# Recognition of a DUF4160 protein by a helical minibinder

The starting design was an 88-residue minibinder modelled against a DUF4160 domain-containing protein from an Alphaproteobacteria bacterium. All structures and binding effects described here were computed, not measured.

Target: MRTKNATGPADHRVSRGPGRAGLGAEGQAGFEMANLRPERTGLPFVVFISQKGGARHDVRVKVARAPKVRPAEMVTVALRPSVRVVRGRLDPRDLDLLRHWLEINEQVIVDYWNGDIEYTEDALSALRQIEH

Starting design: SEEEQFKEYSGEDEQEYYNLLGPLLPWTIENSEELKELAKKKLPGITIEELYDGGYSLNEAYNKFSEEEKEEIKKKFVELVLEAVKNQ

In silico complex, binder last:
């Protein structure tokens, strides 16, 4: 019955996979995170936000310069008690831009980290871009 | 330091290790012929570029692999990271 449409599912696995929001509900993933393109943030690099999971530290985000993320380019930034780089390097201008973006989005990022925003899509839609 | 970063990657804090692997999953796959072939099978129709740039969820991609395959990815990730740090 239901499936014939079997393909209804089209062949676009990508569109199907993500569309199943329910899949992540059980914490089946070993980690939850979002990779944020510059177009979403207004920043000149890729930002990664995540849930806390098993981390023993307070909220952190990661930053990498597009297009390819490499270990040497990965930067880890803590938000509290102040925005600071804890691993890697980030030029002062880039850090200043990131600090601004983190400040206007702190509540969303913290809520996602703490699990108060459960679904990644909800966190993404609540984030704001920086202005120029 | 970089050495501290690697110790954290391989230490007891498995979730911290996972948090770093997540952003570096496409890099890990791209730098291993075995993982590229595995990814073709487990992630059909999904390009490495989409994994880098957010066109497909990294979390969903990782969870297409079996637990055994995830262990292979983790081991390769550590190997590649240590190698990359030594060559810098």
């Amino acid at each position: 019955m239901r499936t014939k449409n079997a393909t209804g599912p089209a062949d676009h696995r990508v569109s199907r996979g993500p569309g199943r929001a329910g899949l992540g509900a059980e914490g089946q993933a070993g980690f939850e995170m979002a990779n944020l393109r510059p177009e979403r943030t207004g920043l000149p690099f890729v930002v990664f936000i995540s849930q806390k999971g098993g981390a023993r530290h307070d909220v952190r985000v990661k930053v990498a310069r597009a297009p390819k993320v490499r270990p040497a380019e990965m930067v880890t930034v803590a938000l509290r008690p102040s925005v600071r780089v804890v691993r890697g390097r980030l030029d002062p201008r880039d850090l200043d831009l990131l600090r601004h973006w983190l400040e206007i989005n702190e509540q969303v990022i913290v809520d996602y980290w703490n699990g108060d925003i459960e679904y990644t899509e909800d966190a993404l839609s609540a984030l704001r871009q920086i202005e120029h | 330091s970089e050495e501290e970063q690697f110790k954290e990657y391989s230490g007891e804090d498995e979730q911290e290790y996972y948090n770093l692997l997540g952003p570096l999953l496409p890099w890990t796959i791209e730098n291993s012929e075995e993982l590229k072939e595995l990814a073709k099978k487990k992630l059909p129709g999904i390009t490495i570029e989409e994994l880098y740039d957010g066109g497909y969820s990294l979390n969903e991609a990782y969870n297409k692999f079996s637990e055994e395959e995830k262990e292979e990815i983790k081991k390769k990730f550590v190997e590649l990271v240590l190698e990359a740090v030594k060559n810098q």

The binder's second helix lay across the target, with Pro23, Leu24 and Trp27 against a surface formed by target Met33, Phe48, Val69, Arg70, Pro71 and Met74. Binder helix 5 rested on the target stretch from Phe31 to Asn35. Salt bridges joined binder Glu8, Glu16, Glu30 and Asp53 to target Arg87, Arg60, Lys68 and Arg37, respectively. Every mutation below was made in the binder and judged against the baseline, the best design up to that point.

## Design 1

With p.Glu16Leu/p.Tyr56Leu, predicted affinity was lower, and no reliable pose emerged. Glu16, in helix 2, had hydrogen-bonded to target His57 and paired with Arg60, neither of which a leucine side chain can do. Loop residue Tyr56 had only grazed the target, so the lost polar contacts were the likelier cause.

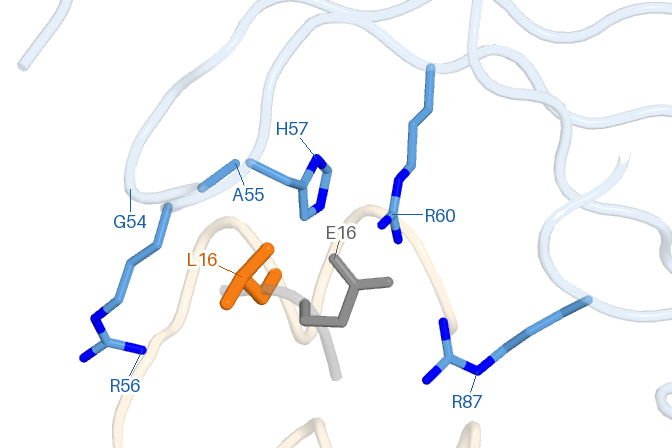
Position 16 in p.Glu16Leu near target His57 and Arg60, with the old side chain gray, the new one orange and target residues blue. Each close-up shows one of several predicted models, with close polar atoms joined by dashes; the discussion ignores those that don't recur across predictions.

## Design 2

The pair p.Gln15Ile/p.Leu58Asp underperformed in silico and could not be placed with confidence. Gln15 of helix 2 had rested on target Gly54, and Leu58 of helix 5 on Met33 and Asn35. Putting a carboxylate against methionine was plausibly costly, although the two mutations were not separated.

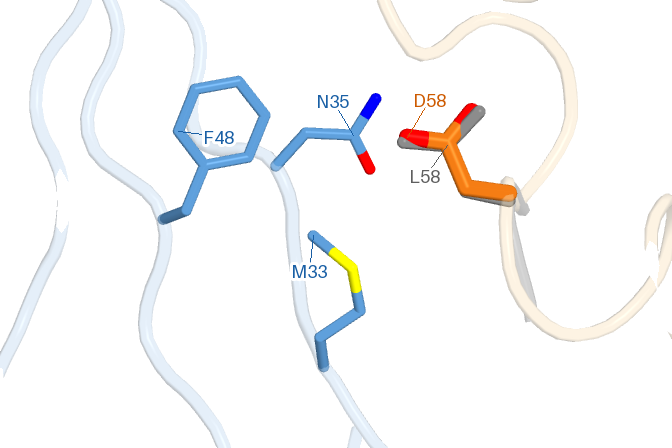
p.Leu58Asp, laid onto the earlier pose, with target Met33, Asn35 and Phe48.

## Design 3

The combination p.Pro44Glu/p.Lys70Pro was predicted to be very harmful, leaving the pose uncertain. Neither residue had touched the target consistently, so contacts offered no explanation. Proline might have disrupted helix 6, or the loop at position 44 might have lost useful rigidity.

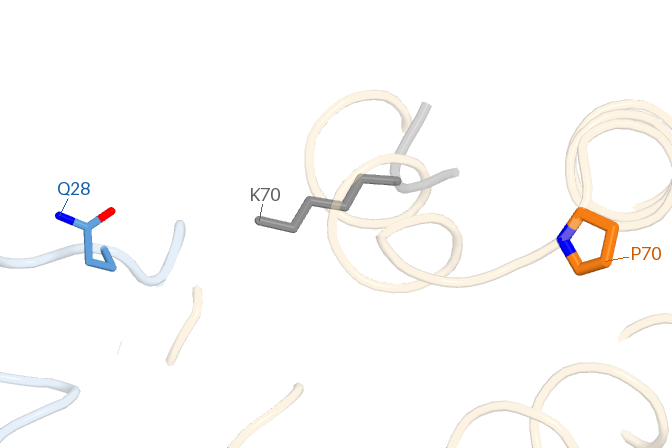
p.Lys70Pro, superposed on the earlier pose, with target Gln28.

## Design 4

Carrying p.Glu30Lys/p.Pro44Tyr, the binder was far less likely to bind, by the model, and had no dependable pose. Glu30 of helix 2 had paired with target Lys68, and reversing its charge could have turned attraction into repulsion. The renewed loss of Pro44 may also have mattered.

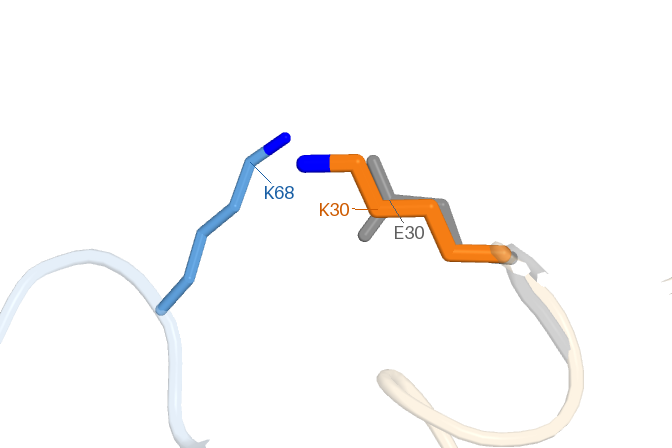
p.Glu30Lys, overlaid on the earlier pose, with target Lys68.

## Design 5

The modelled interaction got stronger with p.Tyr9Phe/p.Asn19Asp, which became the baseline. Asn19 of helix 2 had only brushed target Lys52, Ala55 and Lys62; Asp19 hydrogen-bonded to Lys62 through its backbone, and its charge probably suited these basic surroundings. In helix 1, Phe9 grazed target Arg87, whereas tyrosine had made no steady contact. The pose shifted, bringing binder Pro23 against target Lys62.

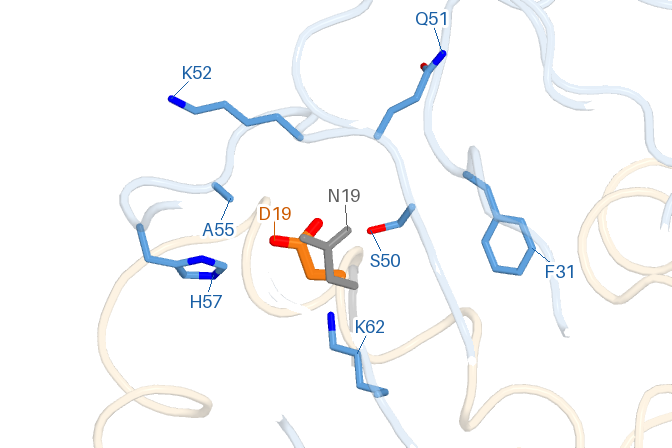
p.Asn19Asp among target Lys52, Ala55, His57 and Lys62.

## Design 6

Adding p.Ser10Glu/p.Pro23Ala made predicted affinity much higher, and both mutations were carried forward. Position 10 made no steady contact before or after. Pro23 had touched target Met33, Phe48, Lys62 and Met74, while alanine kept only Phe48. Alanine restores a backbone hydrogen-bond donor, so a more regular helix 2 may have outweighed the lost packing. As the binder resettled, its Gln15 bonded to the backbone of target Gly30, and its Asp13 traded a salt bridge with target Arg56 for a backbone bond.

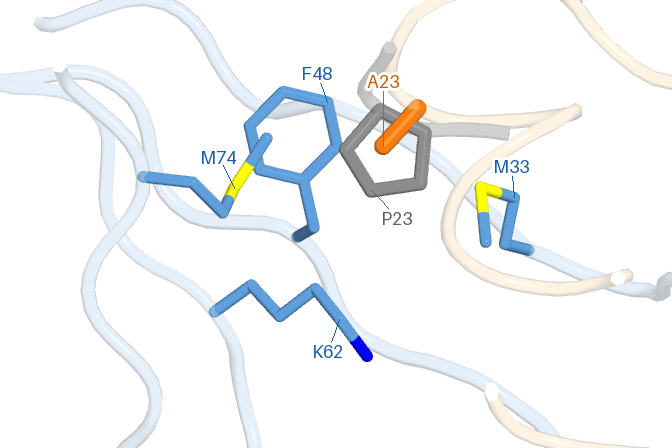
p.Pro23Ala facing target Met33, Phe48, Lys62 and Met74.

## Design 7

The design with p.Glu16Asp/p.Tyr62Trp outperformed the baseline in silico and replaced it. Glu16 had by then been paired with target Lys62; the shorter aspartate hydrogen-bonded to His57 instead. In helix 5, tryptophan packed on target Phe31 as tyrosine had, perhaps benefiting from its broader ring. Binder Ala23 also reached target Met74, while binder Glu30 and Glu49 packed on Lys68.

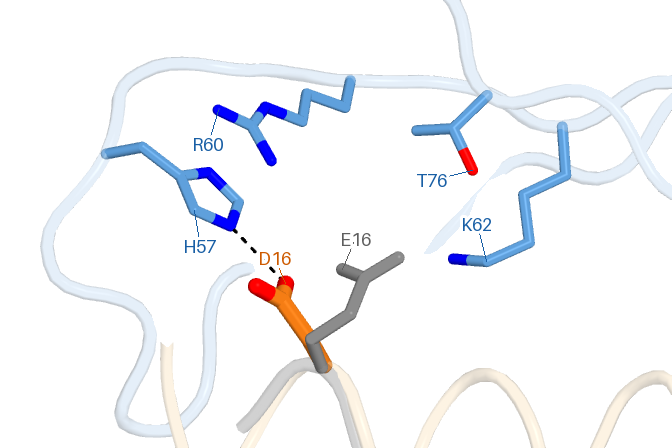
p.Glu16Asp near target His57, Arg60 and Lys62.

## Design 8

Predicted affinity was much lower with p.Trp62Val/p.Gln88Trp. Valine still touched target Phe31, but offered no aromatic face. At the binder's C-terminus, Trp88 packed on target Pro71 and Ala72, where glutamine had scarcely reached Ala72. The pose moved, and the Glu12 salt bridge to target Arg60 broke, as did the bonds from binder Asp13 and Gln15 to target Arg56 and Gly30. The new packing apparently did not compensate.

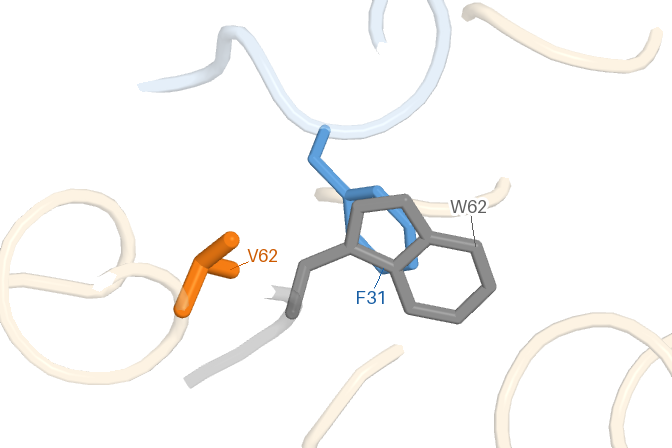
p.Trp62Val beside target Phe31.

## Design 9

The mutations p.Phe9Glu/p.Tyr52Gln were together predicted to be harmful. Phe9 had come to lie on target Pro71, a contact glutamate did not keep. In helix 4, Gln52 preserved the backbone bond to target Asn35 but lost tyrosine's packing on Lys68 and Val69. The pose shifted, and either missing ring could have been responsible.

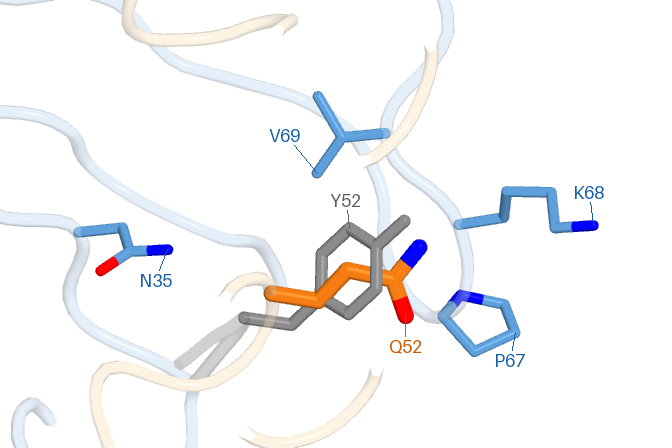
p.Tyr52Gln with target Asn35, Lys68 and Val69.

## Design 10

With p.Gly11Ile/p.Trp27Val, the modelled interaction got much weaker. Trp27 had covered target Arg70 and Pro71; in the altered pose, the smaller valine touched Lys68 instead, and binder Leu24 also lost Arg70. Loop position 11 stayed clear of the target, but isoleucine may have restricted a backbone that needed glycine's freedom.

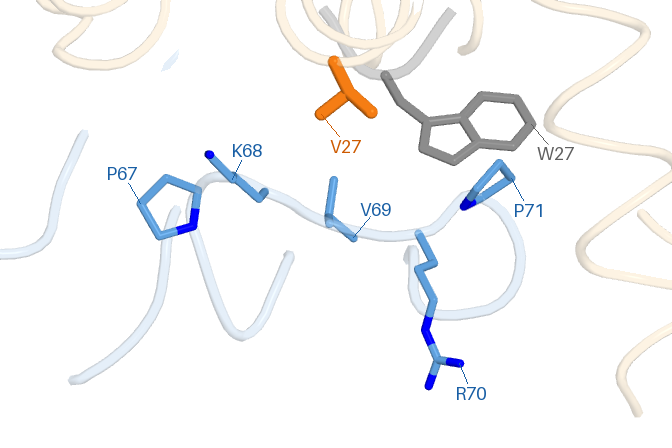
p.Trp27Val along the target segment from Pro67 to Pro71.

## Design 11

The pair p.Gly22Met/p.Trp62Val underperformed by a wide margin in silico. In helix 2, methionine packed on target Phe31 and Met33, which glycine had barely reached. Val62, however, lost steady contact with the target, and the displaced binder gave up its contacts with target Gly30. Both Val62 designs had fared poorly, suggesting that Phe31 favored an aromatic partner, though neither isolated the mutation.

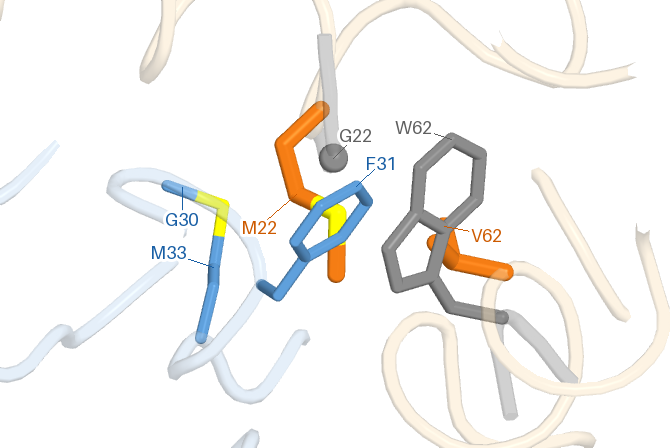
p.Gly22Met and p.Trp62Val around target Gly30, Phe31 and Met33.

## Design 12

By the model, p.Leu24Tyr/p.Glu30Leu left the binder far less likely to bind. Leu24 had nestled among target Val69, Arg70, Pro71 and Met74. In a shifted pose, tyrosine kept the last two and hydrogen-bonded to the Arg70 backbone, but lost Val69. Leu30 gave up the salt bridge and packing with target Lys68, consistent with a preference for an acid there.

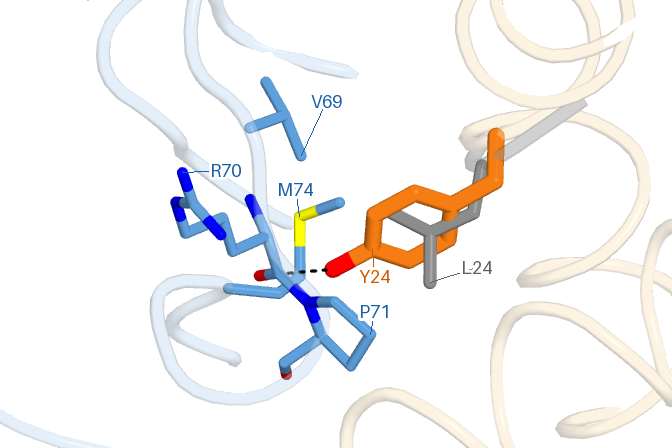
p.Leu24Tyr against target Val69, Arg70, Pro71 and Met74.

## Design 13

The combination p.Gly11Ala/p.Leu24Val was predicted to be strongly harmful. Of leucine's partners, valine retained only target Pro71, and the binder moved, pulling its Phe9 off that proline. Valine was probably too short for the site. Ala11 made no steady contact, although an effect on the loop remained possible.

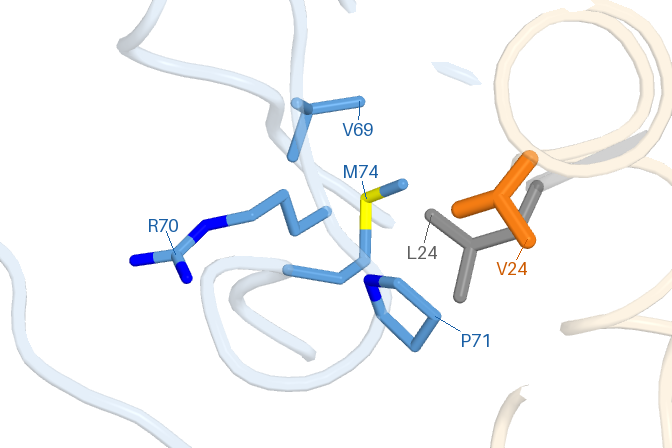
p.Leu24Val with target Val69, Arg70, Pro71 and Met74.

## Design 14

For p.Gly11Ala/p.Tyr52His, predicted affinity was far lower. Histidine kept the packing on target Lys68 and Val69, exchanging the backbone bond with Asn35 for a bond to the Val69 backbone. Binder Glu49 lost its salt bridge to target Lys68, and binder Asp16 switched from His57 to Lys62. These modest changes hardly explained so large a drop, adding to the suspicion that Gly11 mattered structurally.

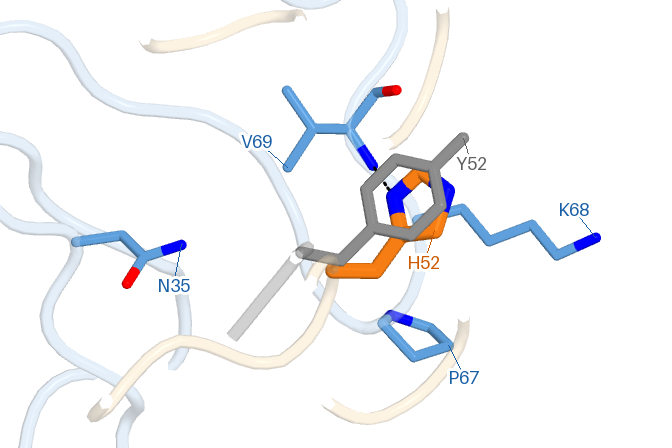
p.Tyr52His near target Asn35, Lys68 and Val69.

## Design 15

The modelled interaction was much weaker with p.Leu24Tyr/p.Lys74Gln. Here tyrosine kept all of leucine's partners and bonded to the backbone of target Arg70. Yet the pose shifted, parting binder Ala23 from target Met74 and binder Tyr52 from target Val69, so the larger ring may have displaced its neighbors. In helix 6, Gln74 lost only a marginal touch on target Ala29.

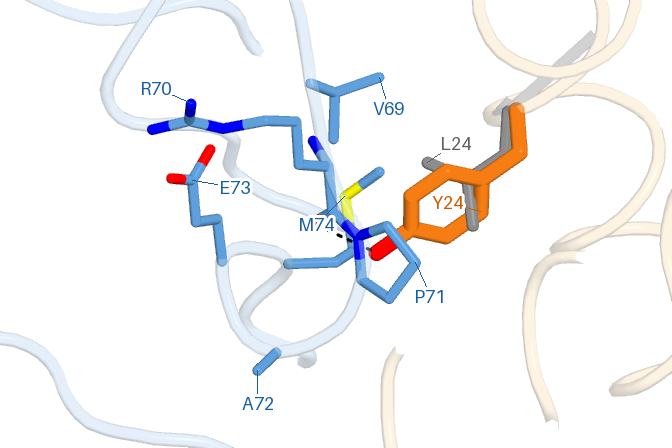
p.Leu24Tyr beside the target segment from Val69 to Met74.

## Design 16

The design bearing p.Phe9Met/p.Glu14Ala underperformed in silico. Methionine, though hydrophobic, did not retain the contact with target Pro71, suggesting that a flat ring suited it better. Ala14, in helix 2, lost a faint contact with target Gly27. The pose changed, and binder Glu12 no longer paired with target Arg60.

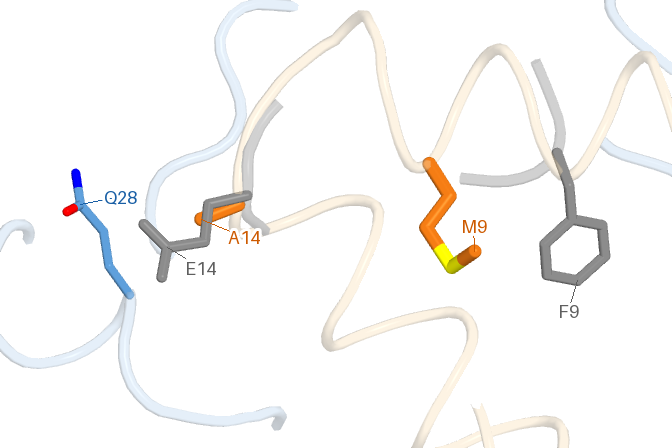
p.Phe9Met and p.Glu14Ala with target Gln28, the old binder laid onto the new pose.

## Design 17

With p.Ile48Gln/p.Asn59Tyr, the binder was much less likely to bind, by the model. Asn59 of helix 5 had hydrogen-bonded to target Glu32 and the Met33 backbone. Tyrosine packed on Phe31 and Glu32 but made neither bond, probably a poor exchange. In helix 4, Gln48 lost isoleucine's light touch on target Lys68, and binder Glu30 and Glu49 stopped packing on that lysine.

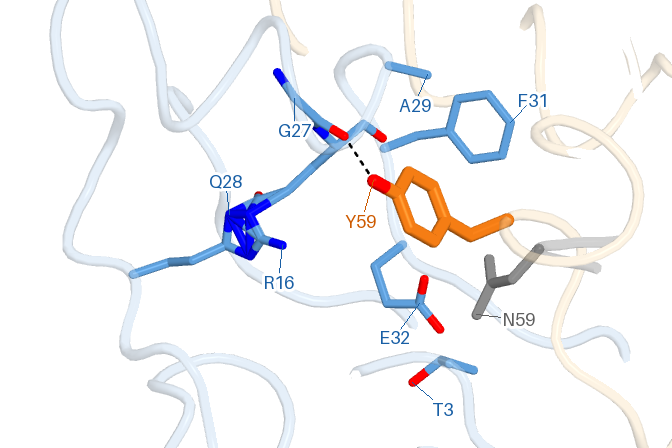
p.Asn59Tyr near target Phe31 and Glu32.

## The final design

Design 7 was the best overall, carrying p.Tyr9Phe/p.Ser10Glu/p.Glu16Asp/p.Asn19Asp/p.Pro23Ala/p.Tyr62Trp. Its predicted affinity was much higher than that of the starting design, and its interface was modelled with confidence.

Final sequence: SEEEQFKEFEGEDEQDYYDLLGALLPWTIENSEELKELAKKKLPGITIEELYDGGYSLNEAWNKFSEEEKEEIKKKFVELVLEAVKNQ

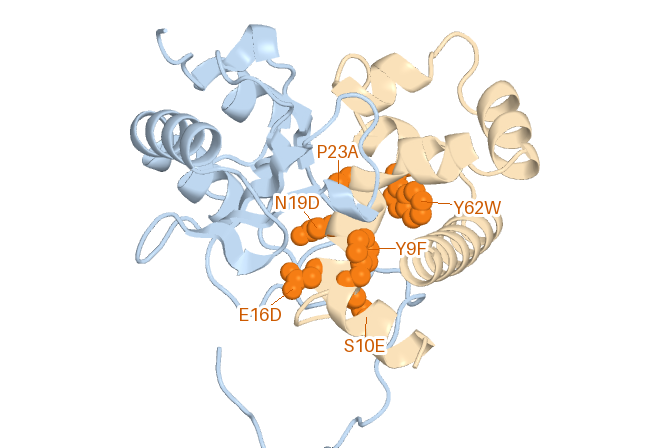
The final complex, with the target pale blue, the binder pale orange and side chains that differ from the start as orange spheres.

## What the target favored

Because mutations came in pairs, preferences at single positions remained inferences. The predictions favored a nonpolar core on binder helix 2: alanine at 23 against target Phe48 and Met74, leucine at 24 among Val69, Arg70, Pro71 and Met74, and tryptophan at 27 over Arg70 and Pro71. Around it, they favored binder Phe9 on target Pro71, Tyr52 on Lys68 and Val69, Leu58 on Met33 and Phe48, and Trp62 on Phe31.

At the polar rim, the model preferred acids at binder positions 16, 19 and 30, near target His57, Lys62 and Lys68, and a small hydrogen-bonding amide at 59 for target Glu32 and the Met33 backbone. Binder Glu12, Glu49 and Asp53 supplied further salt bridges to target Arg60, Lys68 and Arg37.

The predictions argued against replacing the aromatic anchors with smaller or flexible side chains, resizing Leu24, removing the acid at 16 or 30, placing a charge at 58, or putting proline within helices. They also favored keeping Gly11 and Pro44, which may have shaped the binder's loops. Extra packing was not predicted to help when it came at the expense of established contacts.